This site on an ester cyclase from Lewinellaceae poses a problem of mixed chemistry. Methionine and phenylalanine side chains, spread over helices and loops, lie among hydroxyls, amides and charged groups. A binder has to cover the greasy surface while leaving the polar groups with partners or access to water.

Target sequence: MKSLFILSALFAALSFSTLQAQEKDAGKIVTHYFAWVDAGNLDAVGELLTDDFTVSAPFSPSVTINKMGWKGVGESFKTAFPDMHHEIVDWFASGNKVAVRGVFTGTNTGSMMGNPPSNNKSEVPLTAIFELDGKGKIRSLDIKFDMKNFEAQLMAAPDAGKTNN

The starting design, a helical minibinder of 80 residues: EEESDLSSQVFFLKLIVQGLVRELEDSKDLSALKDARKQLKKMLEEFKKENHPEYDELIEMLEDMLDMLDEKIEEAEKKN

The two are predicted to dock like this:
């Protein structure tokens, strides 16, 4: 009877300690993810993603992008916005999920879709849900932001007809 | 209003697909090329299934890019 009681208490203590470690690791994982994305270090980003990683784009729930595609998107964004930054405003974790509230900033000083830079600055609030695999990697990502607002910031133009920049 | 929202979604989808293919255009990594082809085929199937006129340009872009990837994969396999 006392041996079973001690074993049950030890199991509960180990389970609680494991949960706290997972939550701390979750914060580090998402912090490193955004840091590597901002740096354009796609190899480091790829090391944080599982082989079966998918991202649900803000664009359509039926569209998912795999690990290789997401690394390519990251490179395209870093080319278009060399000074890009993802500021983490706050986050919390529950189970294997991490919810992030953040802000993307960047200036379009690089080529985008073969077009010359607009030199427009963007500041775009975002939310992201990360699903972790329990082994220190990201299995899936869901990012949401106001796409019309971002497009408007990208496409803002100086006064027509009188400016040569 | 809702069609304007979809138009913005399609705009960013085009940016993402073009960025992906441009990243892979100079790649000689056969595995990466095959993974990208698989991903683009899946996207194409989903957009064709939606059958929305706003996707017509995106579908054409995806078909063209899949043709390019098929050629690159065939070239990479022949040289190995």
């Amino acid at each position: 009877m006392k041996s079973l009681f001690i074993l049950s208490a030890l199991f509960a203590a180990l389970s609680f300690s494991t949960l706290q470690a997972q939550e701390k690791d979750a914060g580090k994982i998402v912090t490193h993810y955004f840091a590597w994305v901002d740096a354009g270090n796609l190899d480091a980003v790829g090391e944080l993603l599982t082989d079966d990683f998918t991202v649900s784009a803000p664009f359509s729930p039926s569209v998912t992008i795999n690990k290789m595609g997401w690394k390519g998107v990251g490179e395209s964004f870093k080319t278009a916005f060399p000074d890009m930054h993802h500021e983490i405003v706050d986050w919390f974790a529950s189970g294997n999920k991490v919810a992030v509230r953040g802000v993307f900033t960047g200036t379009n000083t690089g080529s985008m879709m073969g077009n010359p830079p607009s030199n427009n600055k963007s500041e775009v609030p975002l939310t992201a849900i990360f699903e972790l695999d329990g082994k220190g990697k990201i299995r899936s990502l869901d990012i949401k932001f106001d796409m019309k607002n971002f497009e408007a910031q990208l496409m803002a133009a100086p006064d027509a007809g009188k400016t040569n920049n | 209003e809702e069609e304007s929202d979809l138009s913005s979604q399609v705009f960013f989808l085009k940016l993402i697909v073009q960025g992906l293919v441009r990243e892979l255009e100079d790649s000689k990594d056969l595995s990466a090329l095959k993974d990208a082809r698989k991903q683009l085929k899946k996207m194409l199937e989903e957009f064709k299934k939606e059958n929305h006129p706003e996707y017509d340009e995106l579908i054409e872009m995806l078909e063209d890019m899949l043709d390019m990837l098929d050629e690159k994969i065939e070239e990479a396999e022949k040289k190995n």

All structures here are computed rather than measured, as is every verdict on whether a mutation strengthens binding, weakens it or leaves it alone. Each round is built on, and compared with, the best design so far, called the parent.

Round 1 tries Phe12Ser, which is predicted to bind more weakly than the parent. Phe12, on the binder's first helix, rests against target Phe59, Met147 and Phe150. A small, polar serine probably leaves this hydrophobic patch uncovered, and the variant has no reliable placement on the target.

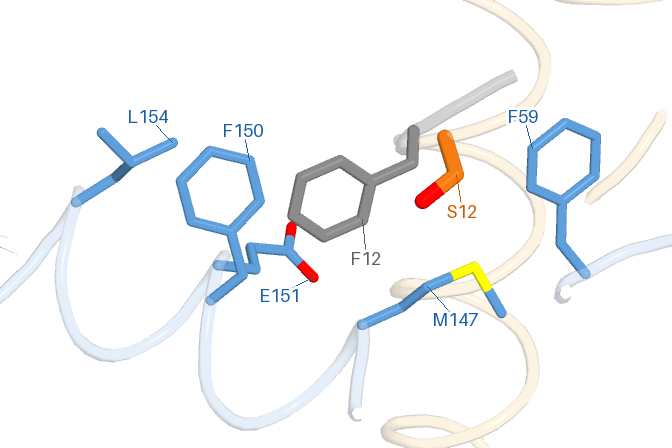
Phe12Ser with target Phe59, Met147 and Phe150, showing the old side chain in gray, the new one in orange and target residues in blue. These views use one predicted model apiece and draw its polar contacts as dashes; a bond that most other predictions lack is treated as absent in the text.

In round 2, Ser8Glu weakens predicted binding. Ser8, a turn before Phe12, touches target Met147 and Lys148 and hydrogen-bonds to Glu151. No dependable complex emerges, but a longer, negative side chain could well crowd the spot or repel that glutamate.

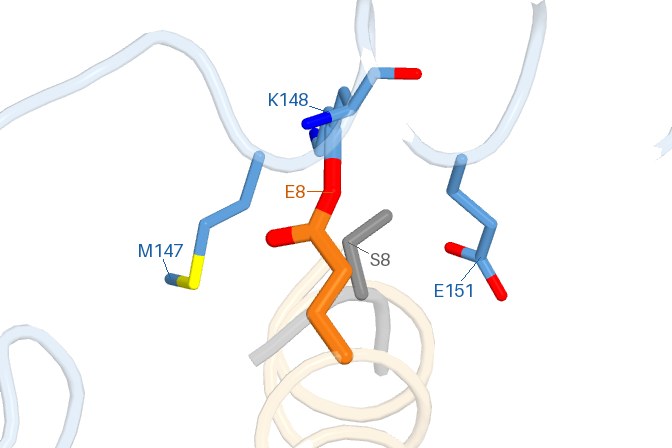
Ser8Glu beside target Met147, Lys148 and Glu151.

Round 3 makes Phe12Thr, also predicted to bind more weakly. Threonine offers one more methyl group than serine, apparently too little to replace a ring against target Phe59, Met147 and Phe150. Its own contacts remain uncertain.

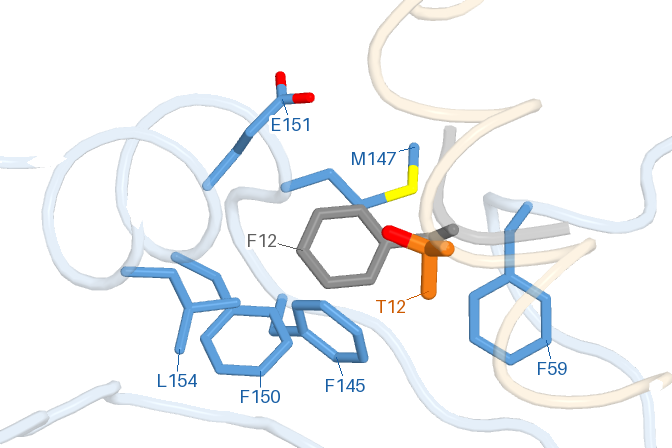
Phe12Thr with target Phe59, Phe145, Met147 and Phe150.

With Phe12Leu in round 4, predicted affinity falls and the binding mode is unresolved. Leucine is hydrophobic, so greasiness alone seems insufficient for the patch around target Phe59 and Phe150, which may need a ring's size and flat face. Phe12 stays.

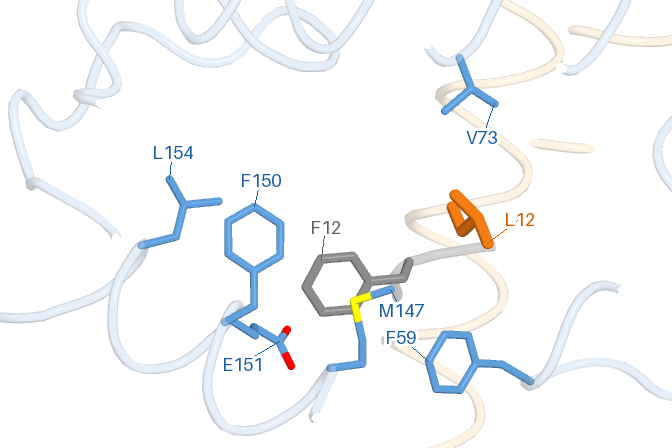
Phe12Leu with target Phe59, Val73, Met147 and Phe150.

Round 5 introduces Glu1Asp, and predicted binding is about the same. Neither acid makes a lasting target contact from the binder's terminal loop. A hydrogen bond appears elsewhere, between binder Glu46 and target Ser62, without evident benefit, and the starting design remains the parent.

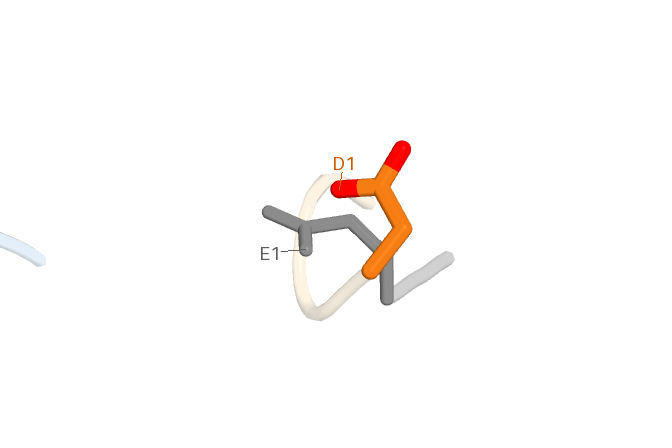
Glu1Asp, with the old binder laid onto the new pose and no target residue near enough to draw.

In round 6, the Leu15Gln variant is predicted to bind more tightly and becomes the parent. Leu15, on the first helix, contacts only target Met113. Glutamine keeps that contact, reaches Met112, and hydrogen-bonds to target Ser76 through both side chain and backbone. It plausibly suits this border because its methylenes can lie against methionine while its amide finds a polar partner. Binder Phe12 also gains contact with target Phe77.

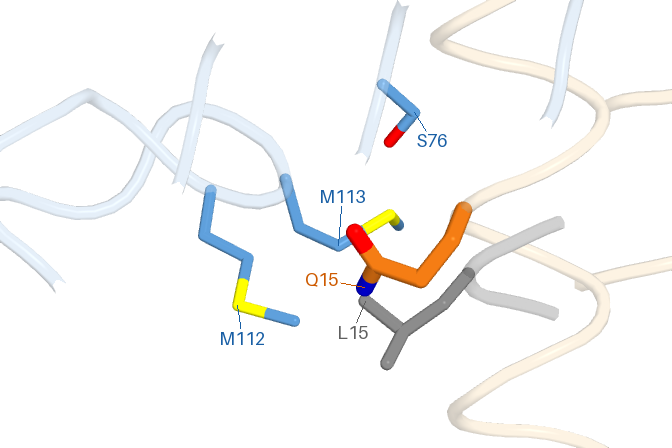
Leu15Gln with target Ser76, Met112 and Met113.

Round 7 combines Gln9Phe/Glu46Asp, and the variant is predicted to bind far more weakly. In the parent, Gln9 on the first helix lies against target Phe59, Pro61 and Met147, while Glu46 on the second meets target Ser62 and Val63. Both mutations thus alter the fit to one target loop, but with no trustworthy new complex, neither can be singled out.

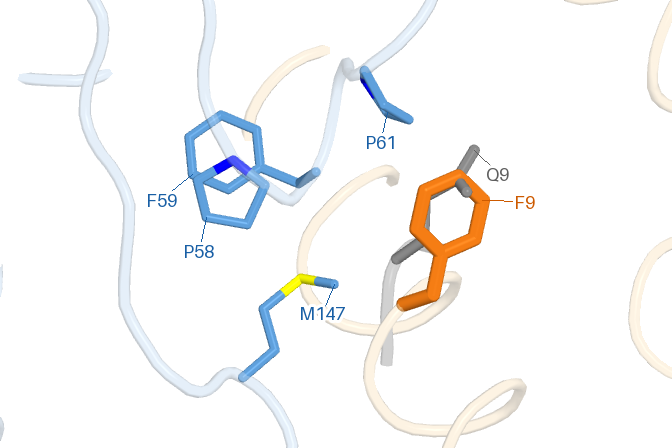
Gln9Phe with target Pro58, Phe59, Pro61 and Met147.

Ala36Arg, in round 8, brings a large drop in predicted affinity. Ala36 on the second helix only grazes target Met68. There may be no room for a long, charged side chain here, although the variant cannot be placed well enough to confirm this.

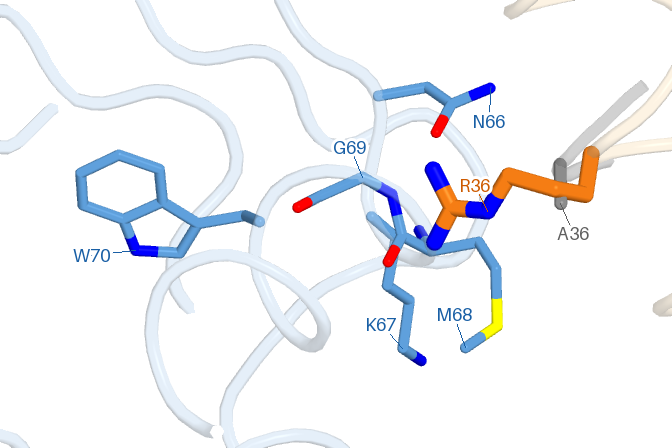
Ala36Arg laid onto the earlier design's pose, near target Asn66, Met68 and Gly69.

Round 9 tests Phe12Trp, which leaves predicted binding essentially unchanged. Tryptophan retains the contacts with target Phe59, Phe77, Met147 and Phe150, adds Met112, Glu151 and Leu154, and hydrogen-bonds to Glu151. Set beside serine, threonine and leucine, this suggests that a large aromatic is what matters. The extra contacts bring no clear advantage, and the parent keeps phenylalanine.

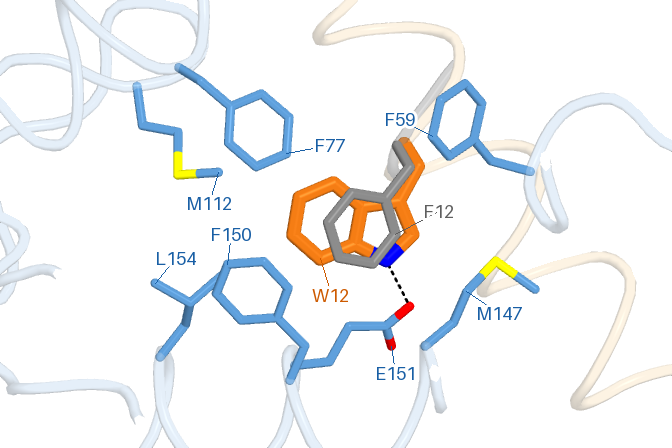
Phe12Trp among target Phe59, Phe77, Met147, Phe150 and Glu151.

In round 10, Ile16Ala/Gln18Glu is predicted to bind more tightly, and both first-helix mutations are carried forward. Ile16 sits against target Phe59 and Val73, whereas alanine merely brushes Gly72, Val73 and Ser76. Binder Glu18, like the glutamine before it, touches target Met113 and hydrogen-bonds to its backbone. Binder Gln15 gains hydrogen bonds to the backbones of target Ser76 and Met113. A smaller residue 16 may let the helix settle differently, but neither mutation is tested alone.

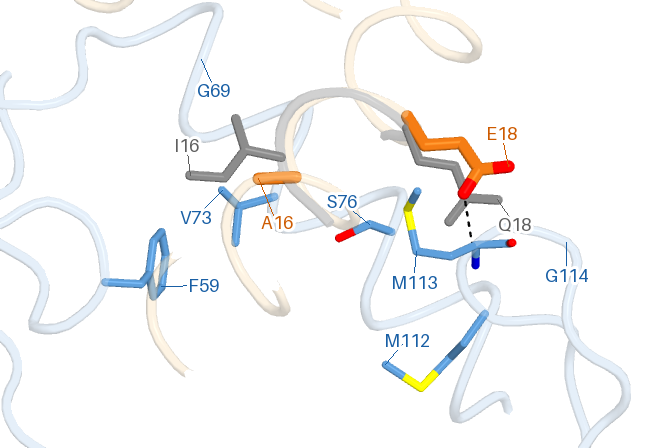
Ile16Ala/Gln18Glu with target Phe59, Val73, Ser76 and Met113.

Round 11 makes Gln9Phe by itself, and predicted binding is much weaker. Glutamine's contacts with target Phe59, Pro61 and Met147 give way to an uncertain arrangement. This mutation is therefore enough for a large loss without Glu46Asp, perhaps because a rigid ring cannot fit where a slender side chain does.

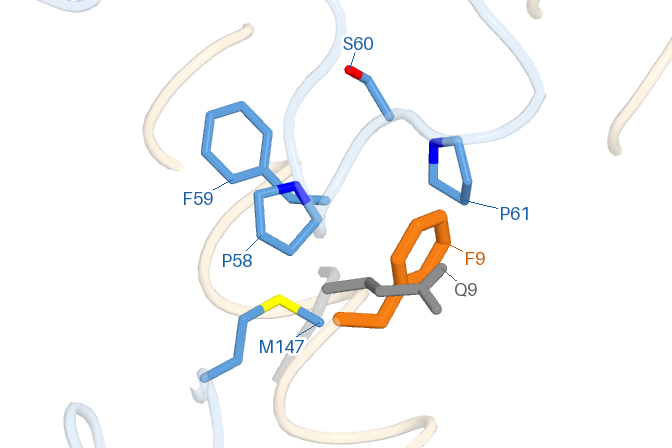
Gln9Phe beside target Phe59, Ser60, Pro61 and Met147.

Ser8Ala, in round 12, is predicted to bind more weakly. Alanine still touches target Met147 and Glu151 but lacks the hydroxyl that hydrogen-bonds to the latter. Together with Ser8Glu, this points to a preference for a small hydrogen-bond donor, and serine stays.

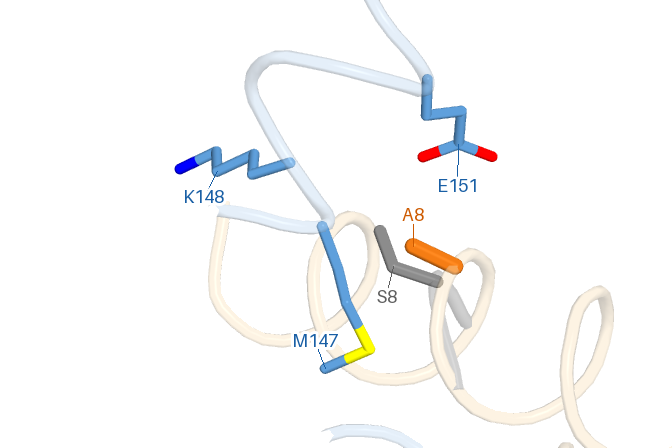
Ser8Ala with target Met147, Lys148 and Glu151.

Round 13 introduces Glu23Leu, which is predicted to bind far more tightly and becomes the parent. Glu23, late in the first helix, touches target Met68 but holds its negative charge close to target Glu75. Leucine nestles against target Leu42, Met68, Lys71 and Glu75. The gain probably comes from removing the repulsion and covering nonpolar surface, including the carbon stems of the charged residues. It comes even though binder Gln15 loses the hydrogen bonds it gained in round 10.

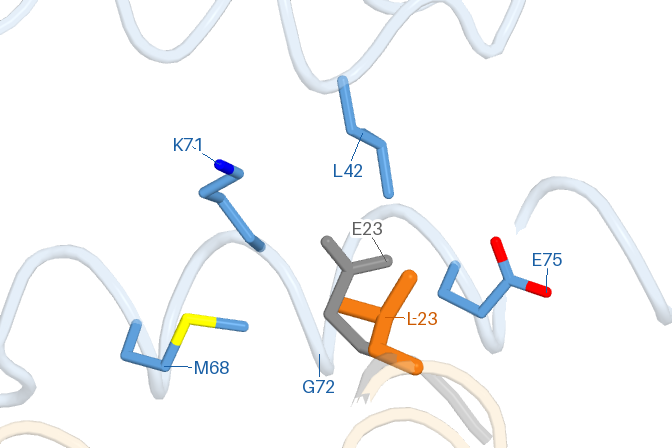
Glu23Leu among target Leu42, Met68, Lys71 and Glu75.

With Phe11Met/Ala32Leu in round 14, predicted affinity falls sharply. Phe11 on the first helix spans target Met112, Glu151, Leu154 and Met155, while methionine reaches only Met113. Residue 32, on the second helix, just skims target Met68 in either form. Loss of the ring's broad contact is the likelier cause, though the pairing leaves this unproven.

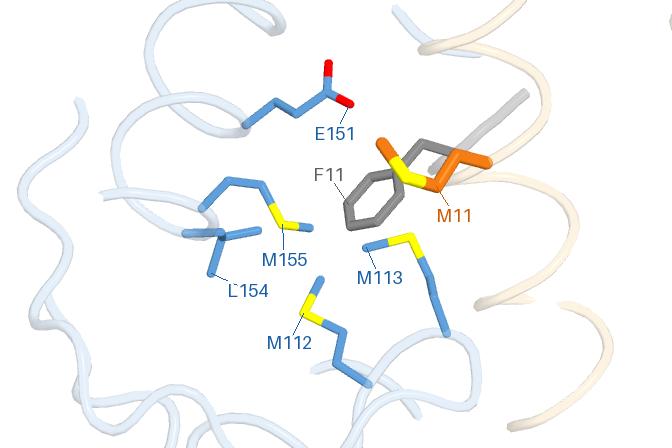
Phe11Met with target Met112, Met113, Glu151, Leu154 and Met155.

Round 15 pairs Ser7His/Gln15Ile, giving a variant predicted to bind far more weakly. Ser7 on the first helix has no stable target partner, and histidine scarcely reaches target Glu151. Ile15 keeps the backbone hydrogen bond to target Ser76 and the contacts with Met112 and Met113, and adds Phe77. However, the binder shifts, and its Gln9 loses target Pro61 and Met147. A preference for glutamine over aliphatic residues at 15 would agree with round 6, but histidine may contribute.

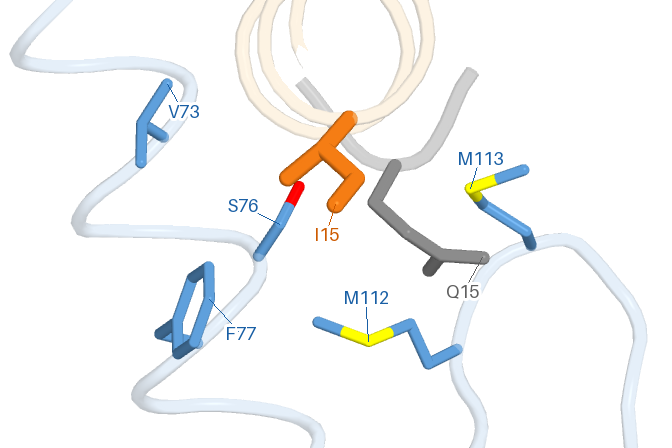
Gln15Ile with target Ser76, Phe77, Met112 and Met113.

In round 16, Gln9Phe is made in the parent carrying Leu23, and predicted binding weakens greatly. Residue 9 leaves target Phe59, Pro61 and Met147 for Ser56, Ala57, Pro58, Val63, Thr64 and Ile65. The binder moves, its Ser8 loses the hydrogen bond to target Glu151, and its Phe11 changes partners. The ring seems to be accommodated only by displacing the helix, and the parent is retained.

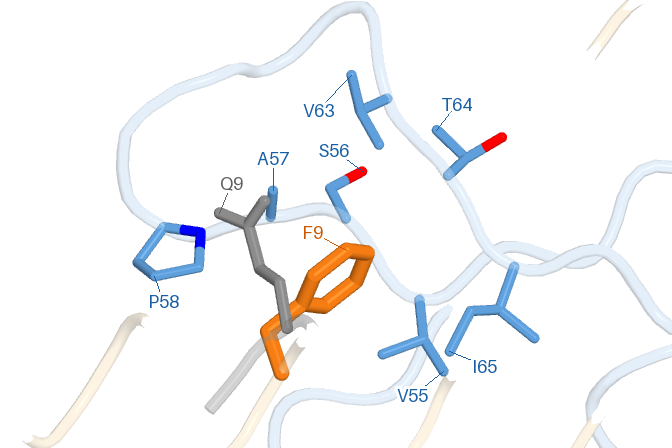
Gln9Phe, with the old binder laid onto the new pose, near target Ser56, Pro58, Val63 and Ile65.

The best design overall carries Leu15Gln/Ile16Ala/Gln18Glu/Glu23Leu. It is predicted to bind far more tightly than the starting design, and its interface is modelled with confidence.

Its sequence: EEESDLSSQVFFLKQAVEGLVRLLEDSKDLSALKDARKQLKKMLEEFKKENHPEYDELIEMLEDMLDMLDEKIEEAEKKN

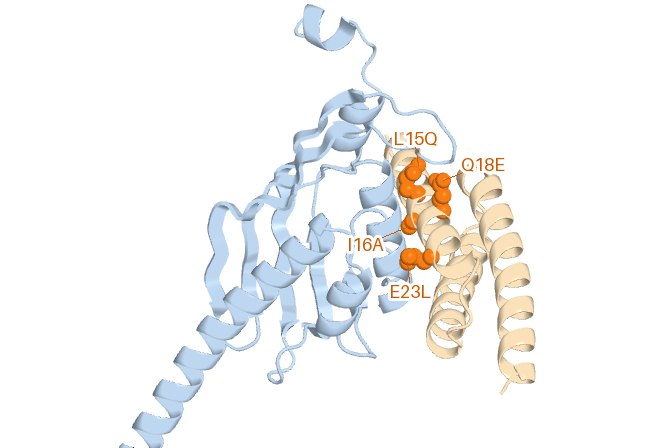
The whole final complex, with the target in pale blue, the binder in pale orange and side chains that differ from the start as orange spheres.

For this target, the predictions favor an interface carried mainly by the binder's first helix, supported by second-helix contacts along the target loop from Ser62 to Asn66. They favor a large aromatic at binder position 12, against target Phe59, Phe77, Met147 and Phe150, and probably another at 11. Around these belong polar residues: serine at 8 to bond with target Glu151, a flexible glutamine at 9, and glutamine at 15 between target Ser76 and the loop methionines. Position 23 does much better with leucine than with an acid facing target Glu75. Alanine at 16 and glutamate at 18 are supported only as a pair.

The predictions disfavor smaller, nonaromatic residues at 12, phenylalanine at 9, glutamate or alanine at 8, and arginine at 36. Added hydrophobic surface appears to help where it fits and relieves a poor charge pairing, but extra contacts alone do not ensure tighter predicted binding.